Q: The target is an O-acetyl-ADP-ribose deacetylase from Flavobacteriales: MKIEVIQGDITKVEVDVIVNAANSSLLGGGGVDGAIHRAGGPKILEDCQKIRNRQGKCKTGEAVITTAGNLPAKKVIHTVGPVYNGGQRLEKEKELLANCYKNSLELAKENNFISIAFPNISTGIYKFPKELAAQIAIKTVKENAVLEKVIFVCFDDENYTVYKNYLEKE

The starting binder is a nanobody: EVQLVESGGGLVQAGGSLRLSCAASGSISSFFWMGWYRQAPGKQRVVVASIFNDGTIFYSNSVKGRFTISRDNAKNTVYLQMNSLKPEDTAVYYCWLVLPLGDPYWGQGTQVTVSS

Backbone model:
């Protein structure tokens, strides 16, 4: 399994699966979520609404799959990261973040995909510490090596530097 | 917080037109994403049209070419111009607002009825 880190716009990455940092409503949000819906077009939201009607909200740590619409991917996997809340439930929050990566990888494998791109989950509005989030992301992906290629797509310089540093130490 | 008020619904003959309005009020620093959903009797709520802060616009295939969404940023109002209306457009139309964090806001809905 190959692990790459790039800095850029996840909506332009050519892979089998692009992962969205969604909220539990599945009905859109800011950051990566807004960018994915804007670039991918209305069919992504239509699929999200069908999932909402079938199961209700997407729980923290869970993952669901939709069309990729106009994105350069076969599908989008939506996963809901934890809100950090100053680390009051740190061990639970770490577990939930790890589940985002584990459940997304398992869902991609079940659909016979070979490549996946992850955004930085929970490190924006949800305020998960970037160094800890990167450690969990990299460890969980390495422990769940079920795809041929994993790309971490970092938006900002800080996340990119943190991911590069951790991958170089390995 | 944020309140959405729809207006402009009503009864119209097939081939006619209606214009829906949705005014957003409350403590709003910015809108991220606004739009319209509709719910026909006995059916699930589905997206009709949406408009992003940067002016990007999407339509469902069923309304493309007949409906036009627009936004007046000075009035915090989104509009849906509905032309060439069909009986299958009969539904409750809901204004909808997505903020960066939290659940979306929904208006109360406005009834549109298209007679054949």
């Amino acid at each position: 399994m190959k692990i790459e880190v790039i800095q850029g716009d996840i909506t332009k990455v050519e892979v089998d699966v692009i992962v969205n940092a969604a909220n539990s409503s599945l009905l859109g949000g800011g950051g990566v979520d807004g960018a994915i819906h804007r670039a991918g077009g209305p069919k992504i939201l239509e699929d999200c609404q069908k999932i909402r009607n079938r199961q209700g909200k997407c729980k923290t740590g869970e993952a669901v799959i939709t069309t990729a619409g106009n994105l350069p991917a076969k599908k989008v996997i939506h996963t809901v990261g934890p809100v950090y809340n100053g680390g009051q439930r740190l061990e639970k929050e770490k577990e939930l973040l790890a589940n985002c990566y584990k459940n997304s990888l398992e869902l991609a494998k079940e659909n016979n995909f070979i490549s996946i791109a992850f955004p930085n989950i929970s490190t924006g509005i949800y305020k998960f510490p970037k160094e800890l989030a990167a450690q969990i992301a990299i460890k969980t992906v390495k422990e769940n090596a079920v795809l041929e290629k994993v790309i971490f797509v970092c938006f900002d310089d800080e996340n990119y530097t943190v991911y590069k540093n951790y991958l170089e130490k390995e | 917080e944020v309140q959405l008020v729809e207006s402009g619904g009503g009864l119209v003959q097939a081939g006619g037109s209606l214009r829906l309005s949705c005014a957003a009020s409350g403590s709003i620093s910015s809108f991220f994403w606004m739009g319209w959903y509709r719910q026909a009797p006995g059916k699930q709520r589905v997206v009709v049209a949406s408009i992003f802060n940067d002016g990007t616009i999407f339509y469902s295939n069923s309304v493309k070419g007949r409906f036009t969404i627009s936004r007046d940023n000075a009035k915090n109002t989104v509009y849906l111009q509905m032309n060439s209306l069909k009986p299958e457009d009969t539904a409750v139309y809901y204004c909808w607002l997505v903020l960066p964090l939290g659940d979306p806001y929904w208006g109360q809905g406005t009834q549109v009825t298209v007679s054949s």

How does it sit on the target?

A: All structures and binding outcomes here are computed, not measured. Numbering runs sequentially along each chain, without an antibody scheme.

In CDR1, F32 lies against target G29, G30 and G34, and W33 against G28, H37 and L45. CDR2 gathers around target R38, on a helix. CDR3 reaches target L27, G28, G30, L45, K57, I125 and Y126, while the framework meets target E46, Q49 and N53. Each candidate mutates the template, meaning the best design so far.

Q: Binder L101, in CDR3, touches target I125 and Y126. Would L to V at position 101 leave binding unaffected?

A: No, predicted binding rises, and this candidate becomes the template. V101 keeps target I125 and gives up Y126. A shorter, less flexible hydrophobic side chain may fit this loop more easily.

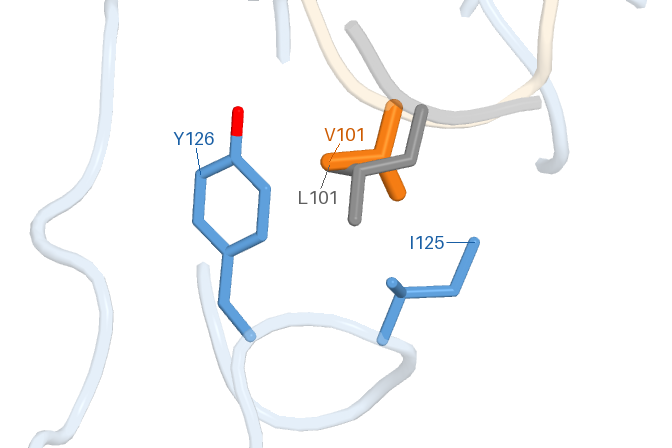
L to V at position 101, with the old side chain gray, the new one orange, and target I125 and Y126 blue. These views use one predicted model apiece and draw its polar contacts as dashes; the description keeps to bonds found in a majority of the models.

Q: P104, also in CDR3, rests on target L27. Does P to Y at position 104 impair binding?

A: Yes, predicted binding is severely impaired. No reliable pose emerges. Proline's compact ring may shape the loop in a way tyrosine cannot.

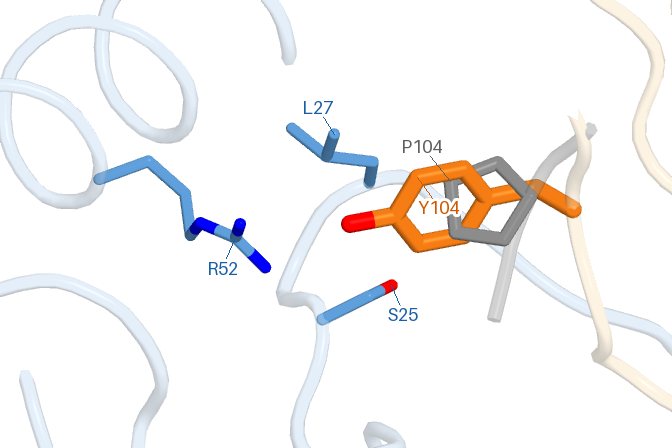
P to Y at position 104, overlaid on the earlier pose, with target S25, L27 and R52.

Q: F52 in CDR2 lies against target H37 and R38. How does F to Y at position 52 rank against the template?

A: Far below it in predicted binding. The binder cannot be placed with confidence. Only a hydroxyl is added, so perhaps it lacks room or a hydrogen-bond partner.

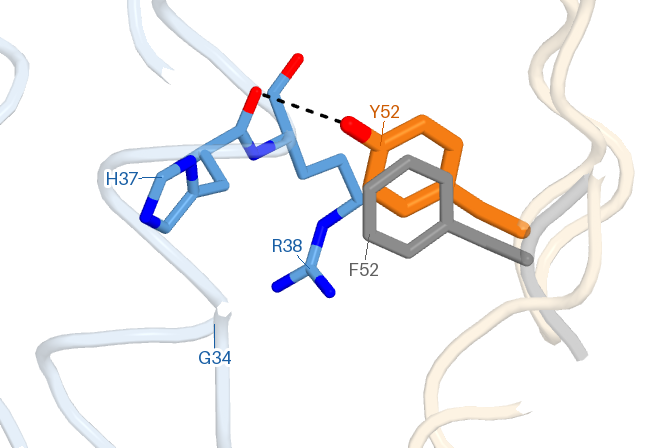
F to Y at position 52, with target G34, H37 and R38.

Q: D54 in CDR2 forms a salt bridge with target R38. Is D to E at position 54 predicted to give a better binder?

A: Yes, and the mutation joins V101 in the template. E54 keeps the salt bridge and also packs against target R38. Its extra methylene probably supplies useful reach and surface with the same charge.

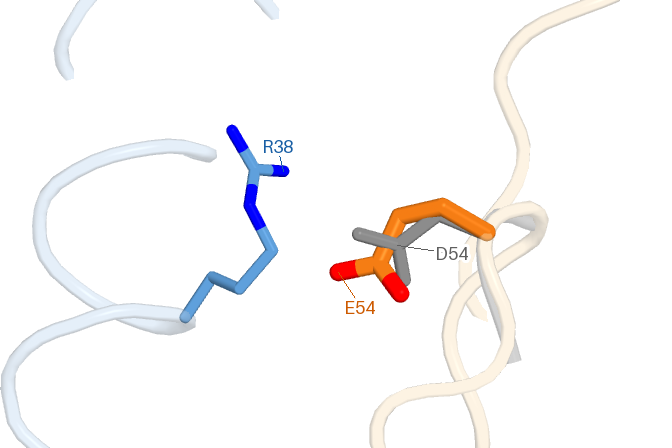
D to E at position 54, with target R38.

Q: V98 in CDR3 now contacts target G28 and G29. What does V to L at position 98 do to the interaction?

A: It greatly loosens the modelled interaction, leaving no dependable pose. Glycines expose bare backbone, which may offer no hollow for a longer side chain.

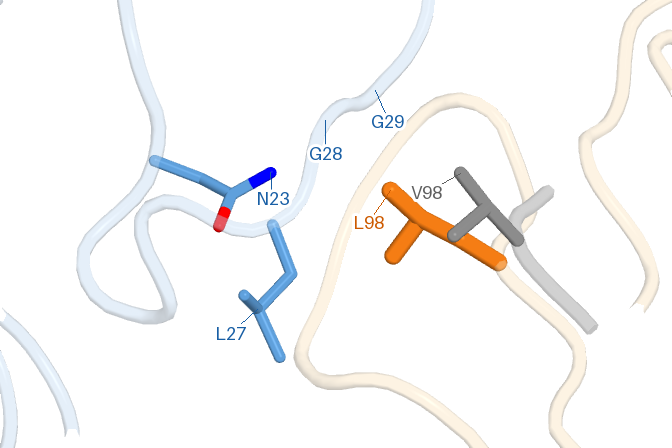
V to L at position 98, with target N23, L27, G28 and G29.

Q: Would V to I at position 98, against those same glycines, leave binding unchanged?

A: No, predicted binding drops sharply. I98 still touches both, so the contacts don't explain it. Both replacements add a carbon, which suggests a tight size limit.

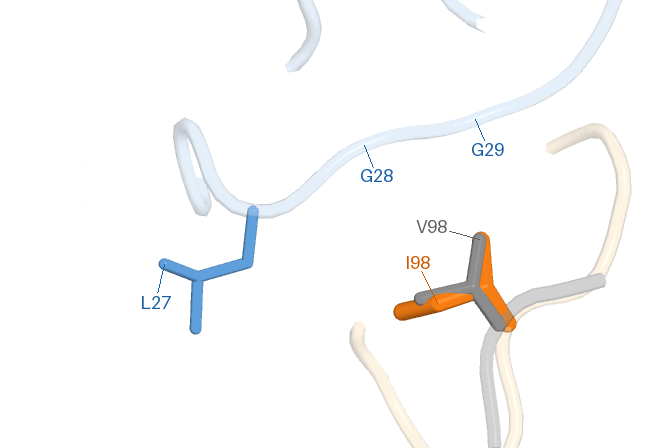
V to I at position 98, with target L27, G28 and G29.

Q: F58 in CDR2 covers target R38, G41 and P42. Does F to S at position 58 harm binding?

A: Yes, predicted binding suffers badly. No convincing pose is found, plausibly because small, polar serine cannot replace the ring's broad cover over the helix end.

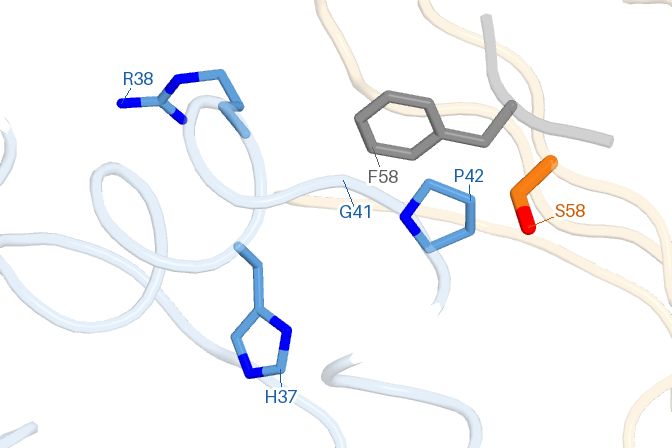
F to S at position 58, with target H37, R38, G41 and P42.

Q: G102 in CDR3 only grazes target N23. Where does G to D at position 102 rank?

A: Far below the template in predicted binding. D102 still just brushes target N23, while binder Q44 loses its hydrogen bond to target N53. The loop may need glycine's backbone freedom to seat the binder.

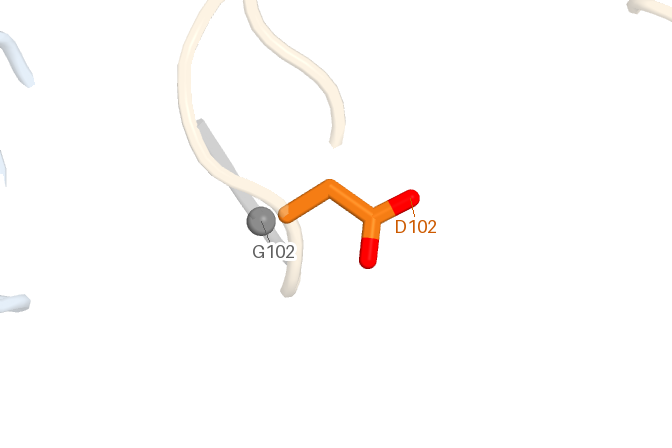
G to D at position 102, with no target residue close enough to draw.

Q: D103 in CDR3 makes a salt bridge to target K57. Is D to Y at position 103 predicted to bind better?

A: No, far worse. Y103 rests on target N23 instead. Binder F32 gains target G34, but binder W96 loses target L45, and V98 loses target G28. The new packing apparently cannot replace the charge pair.

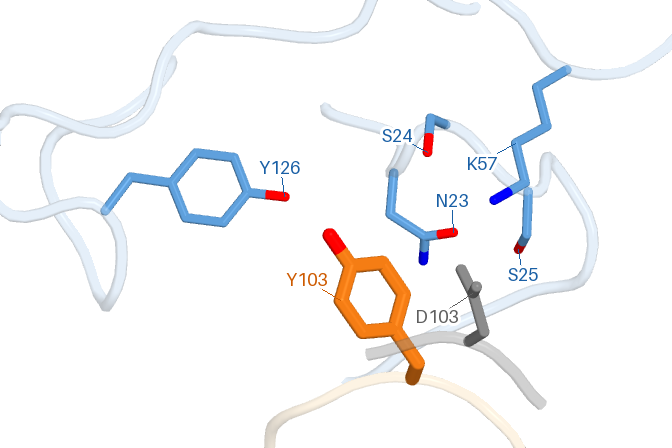
D to Y at position 103, with target N23, S24, S25, K57 and Y126.

Q: Y59 in CDR2 hardly reaches target P42. Say what Y to R at position 59 does to the interaction.

A: It loosens the predicted interaction. R59 makes no lasting target contact. With so little contact to lose, the cause is unclear, though tyrosine may help support CDR2.

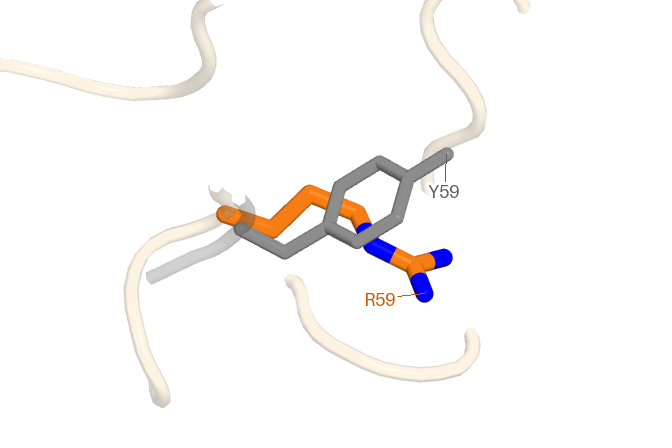
Y to R at position 59, with no target residue within drawing range.

Q: In the template, F31 of CDR1 lies on target G29 and G30. Would F to L at position 31 leave binding unaffected?

A: Yes, predicted binding is essentially unaffected, and the template keeps F31. L31 has no steady contact with the target, so the ring's packing seems dispensable.

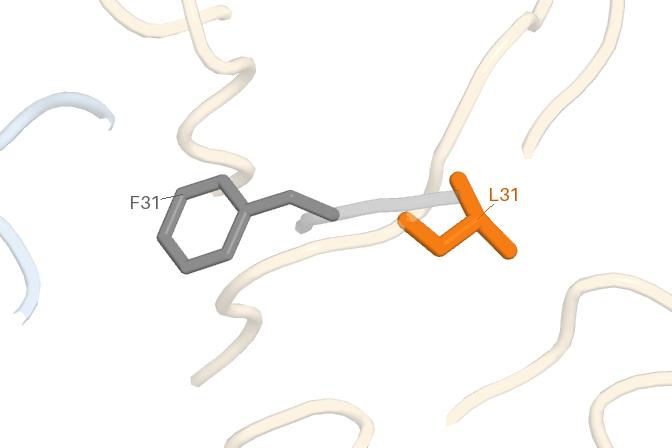
F to L at position 31, with the old binder overlaid on the new pose and no target residue near enough to draw.

Q: Back at the binder proline on target L27, does P to L at position 104 impair binding?

A: Yes, predicted binding falls steeply. The pose is again uncertain. Since neither leucine nor tyrosine substitutes, proline's shape probably matters more than hydrophobicity alone.

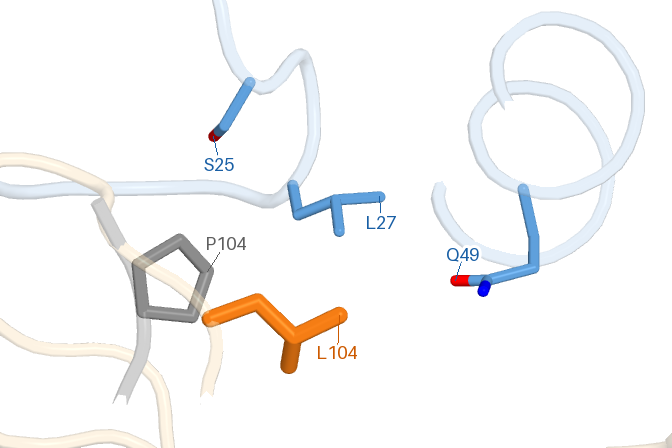
P to L at position 104, with target S25, L27 and Q49.

Q: How does G to E at position 102 rank, replacing the glycine that skims target N23?

A: Below the template in predicted binding. E102 only skims that residue too, and target L45 trades binder W96 for V47. Both acids cost something, so either lost flexibility or added negative charge could be responsible.

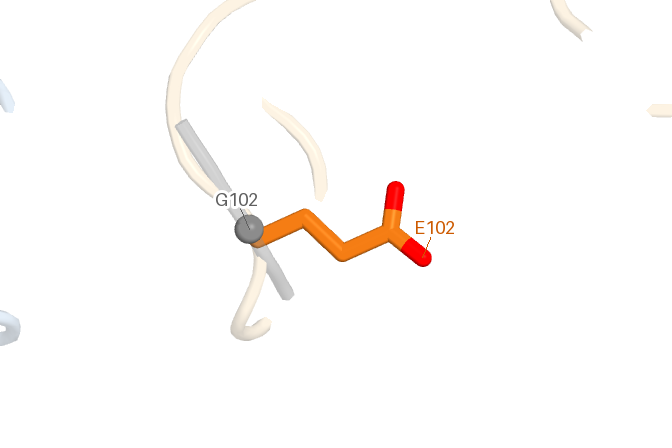
G to E at position 102, with no target residue near enough to show.

Q: W33 in CDR1 spans target G28, H37 and L45. Is W to H at position 33 predicted to make a better binder?

A: No, a much worse one. H33 keeps only target L45 and adds a hydrogen bond to the target's L27 backbone. Binder V47 gains target L45, and D103 hydrogen-bonds to target S24, but binder Q44 loses its bond to target N53, and V98 leaves both glycines. The smaller ring likely underfills the site and shifts the binder.

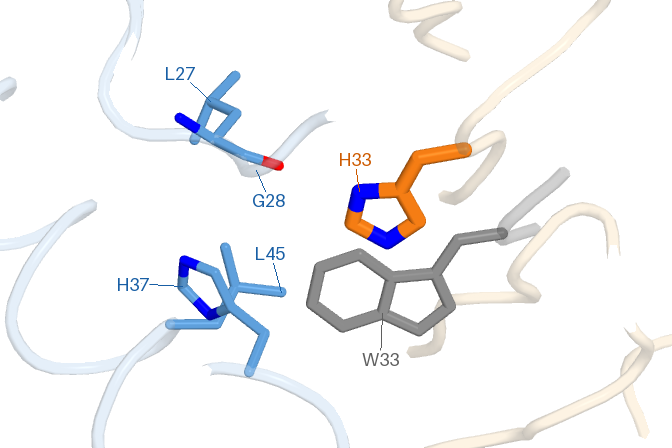
W to H at position 33, with target L27, G28, H37 and L45.

Q: What does F to Y at position 58, the ring over target R38, G41 and P42, do to the interaction?

A: It greatly weakens the modelled interaction. Y58 retains all three contacts and hydrogen-bonds to the target's R38 backbone. Binder F32 gains target G34, and Y37 and V47 gain target L45, while binder T56 loses target R38. These contacts don't readily explain the drop; burying the hydroxyl may cost more than its bond repays.

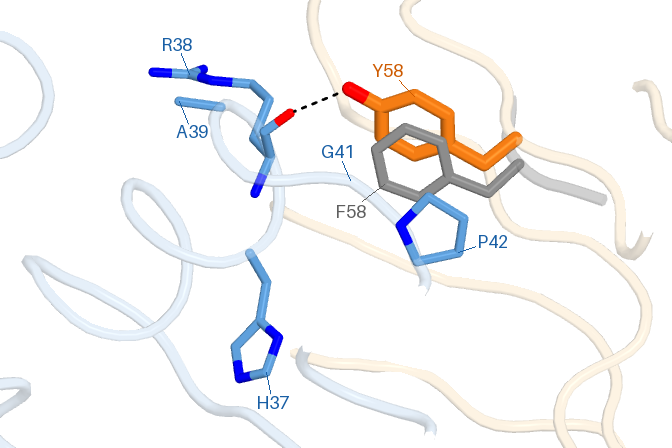
F to Y at position 58, with target H37, R38, A39, G41 and P42.

Q: Would F to Y at position 31, the ring on target G29 and G30, leave binding as it is?

A: No, predicted binding drops a long way. Y31 holds no stable target contact, but neither does the tolerated leucine. Lost packing therefore isn't explanation enough, and the polar hydroxyl may be the liability.

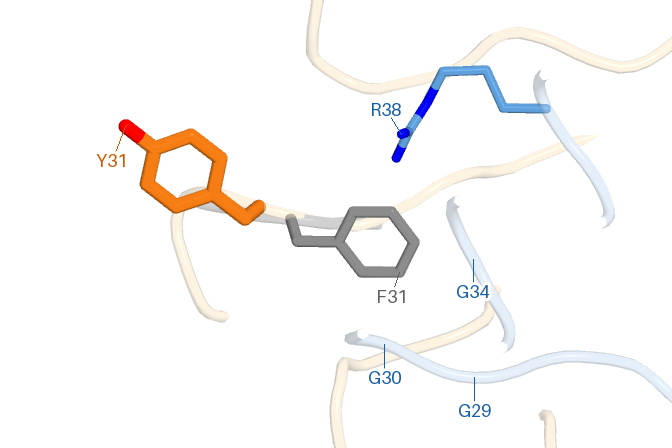
F to Y at position 31, with target G29, G30, G34 and R38.

Q: Does D to Q at position 103, replacing the salt-bridge partner of target K57, impair binding?

A: Yes, predicted binding is heavily impaired, and no trustworthy pose remains. Glutamine is polar but neutral, suggesting that polarity cannot stand in for charge.

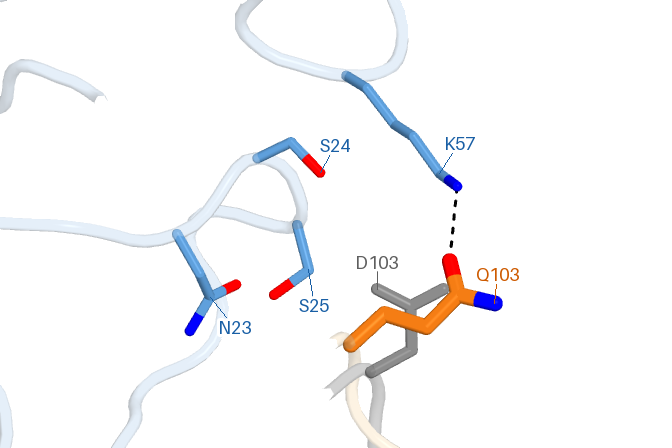
D to Q at position 103, with target N23, S24, S25 and K57.

Q: Threonine is closer in size to the aspartate that pairs with target K57. Where does D to T at position 103 rank?

A: Far below the template in predicted binding. T103 touches target N23, and binder F32 gains target G34, but the salt bridge is gone. All three replacements remove the charge, the likeliest common cause.

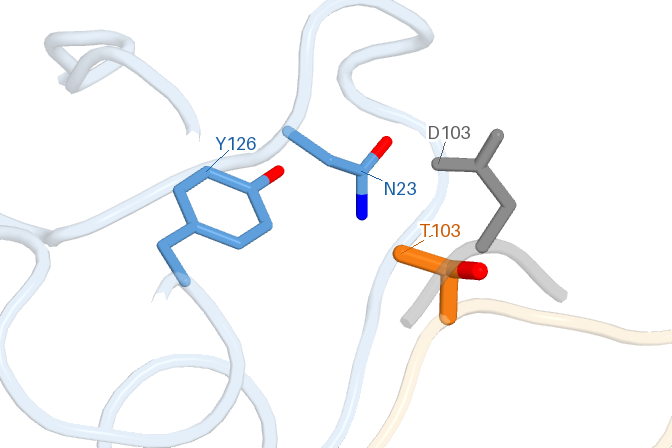
D to T at position 103, with the old binder overlaid on the new pose, beside target N23 and Y126.

Q: Which design is best overall?

A: The one carrying L to V at position 101 and D to E at position 54: EVQLVESGGGLVQAGGSLRLSCAASGSISSFFWMGWYRQAPGKQRVVVASIFNEGTIFYSNSVKGRFTISRDNAKNTVYLQMNSLKPEDTAVYYCWLVLPVGDPYWGQGTQVTVSS

It is predicted to bind far better than the starting design, with moderate confidence in the modelled interface.

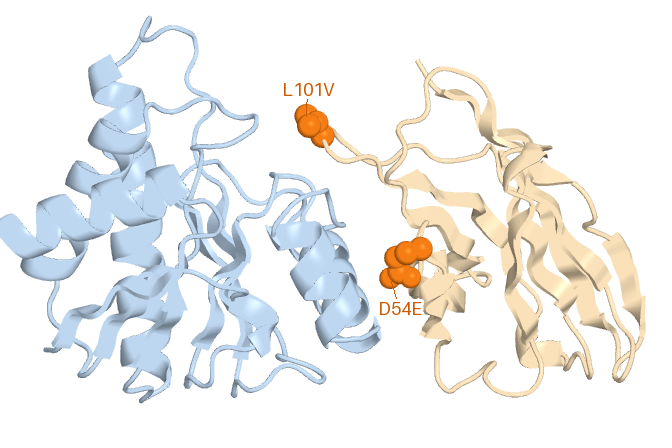
The final complex, with the target pale blue, the binder pale orange, and the changed side chains E54 and V101 as orange spheres.

Q: What does this target want from a binder?

A: The predictions favor acids facing two of its basic residues: binder E54 at target R38, and binder D103 at target K57. Along the target's helices they favor the binder's broad aromatic rings, W33, F52 and F58. Against its loops they favor a CDR3 of compact residues, V98, G102, V101 and P104, with the P100 backbone hydrogen-bonded to target G30. Binder position 31 accepts phenylalanine or leucine.

They disfavor tyrosine at binder positions 31, 52 and 58, smaller side chains at 33 and 58, and extra bulk at 98 and 104. They also weigh against arginine at 59, an acid at 102 and a neutral residue at 103.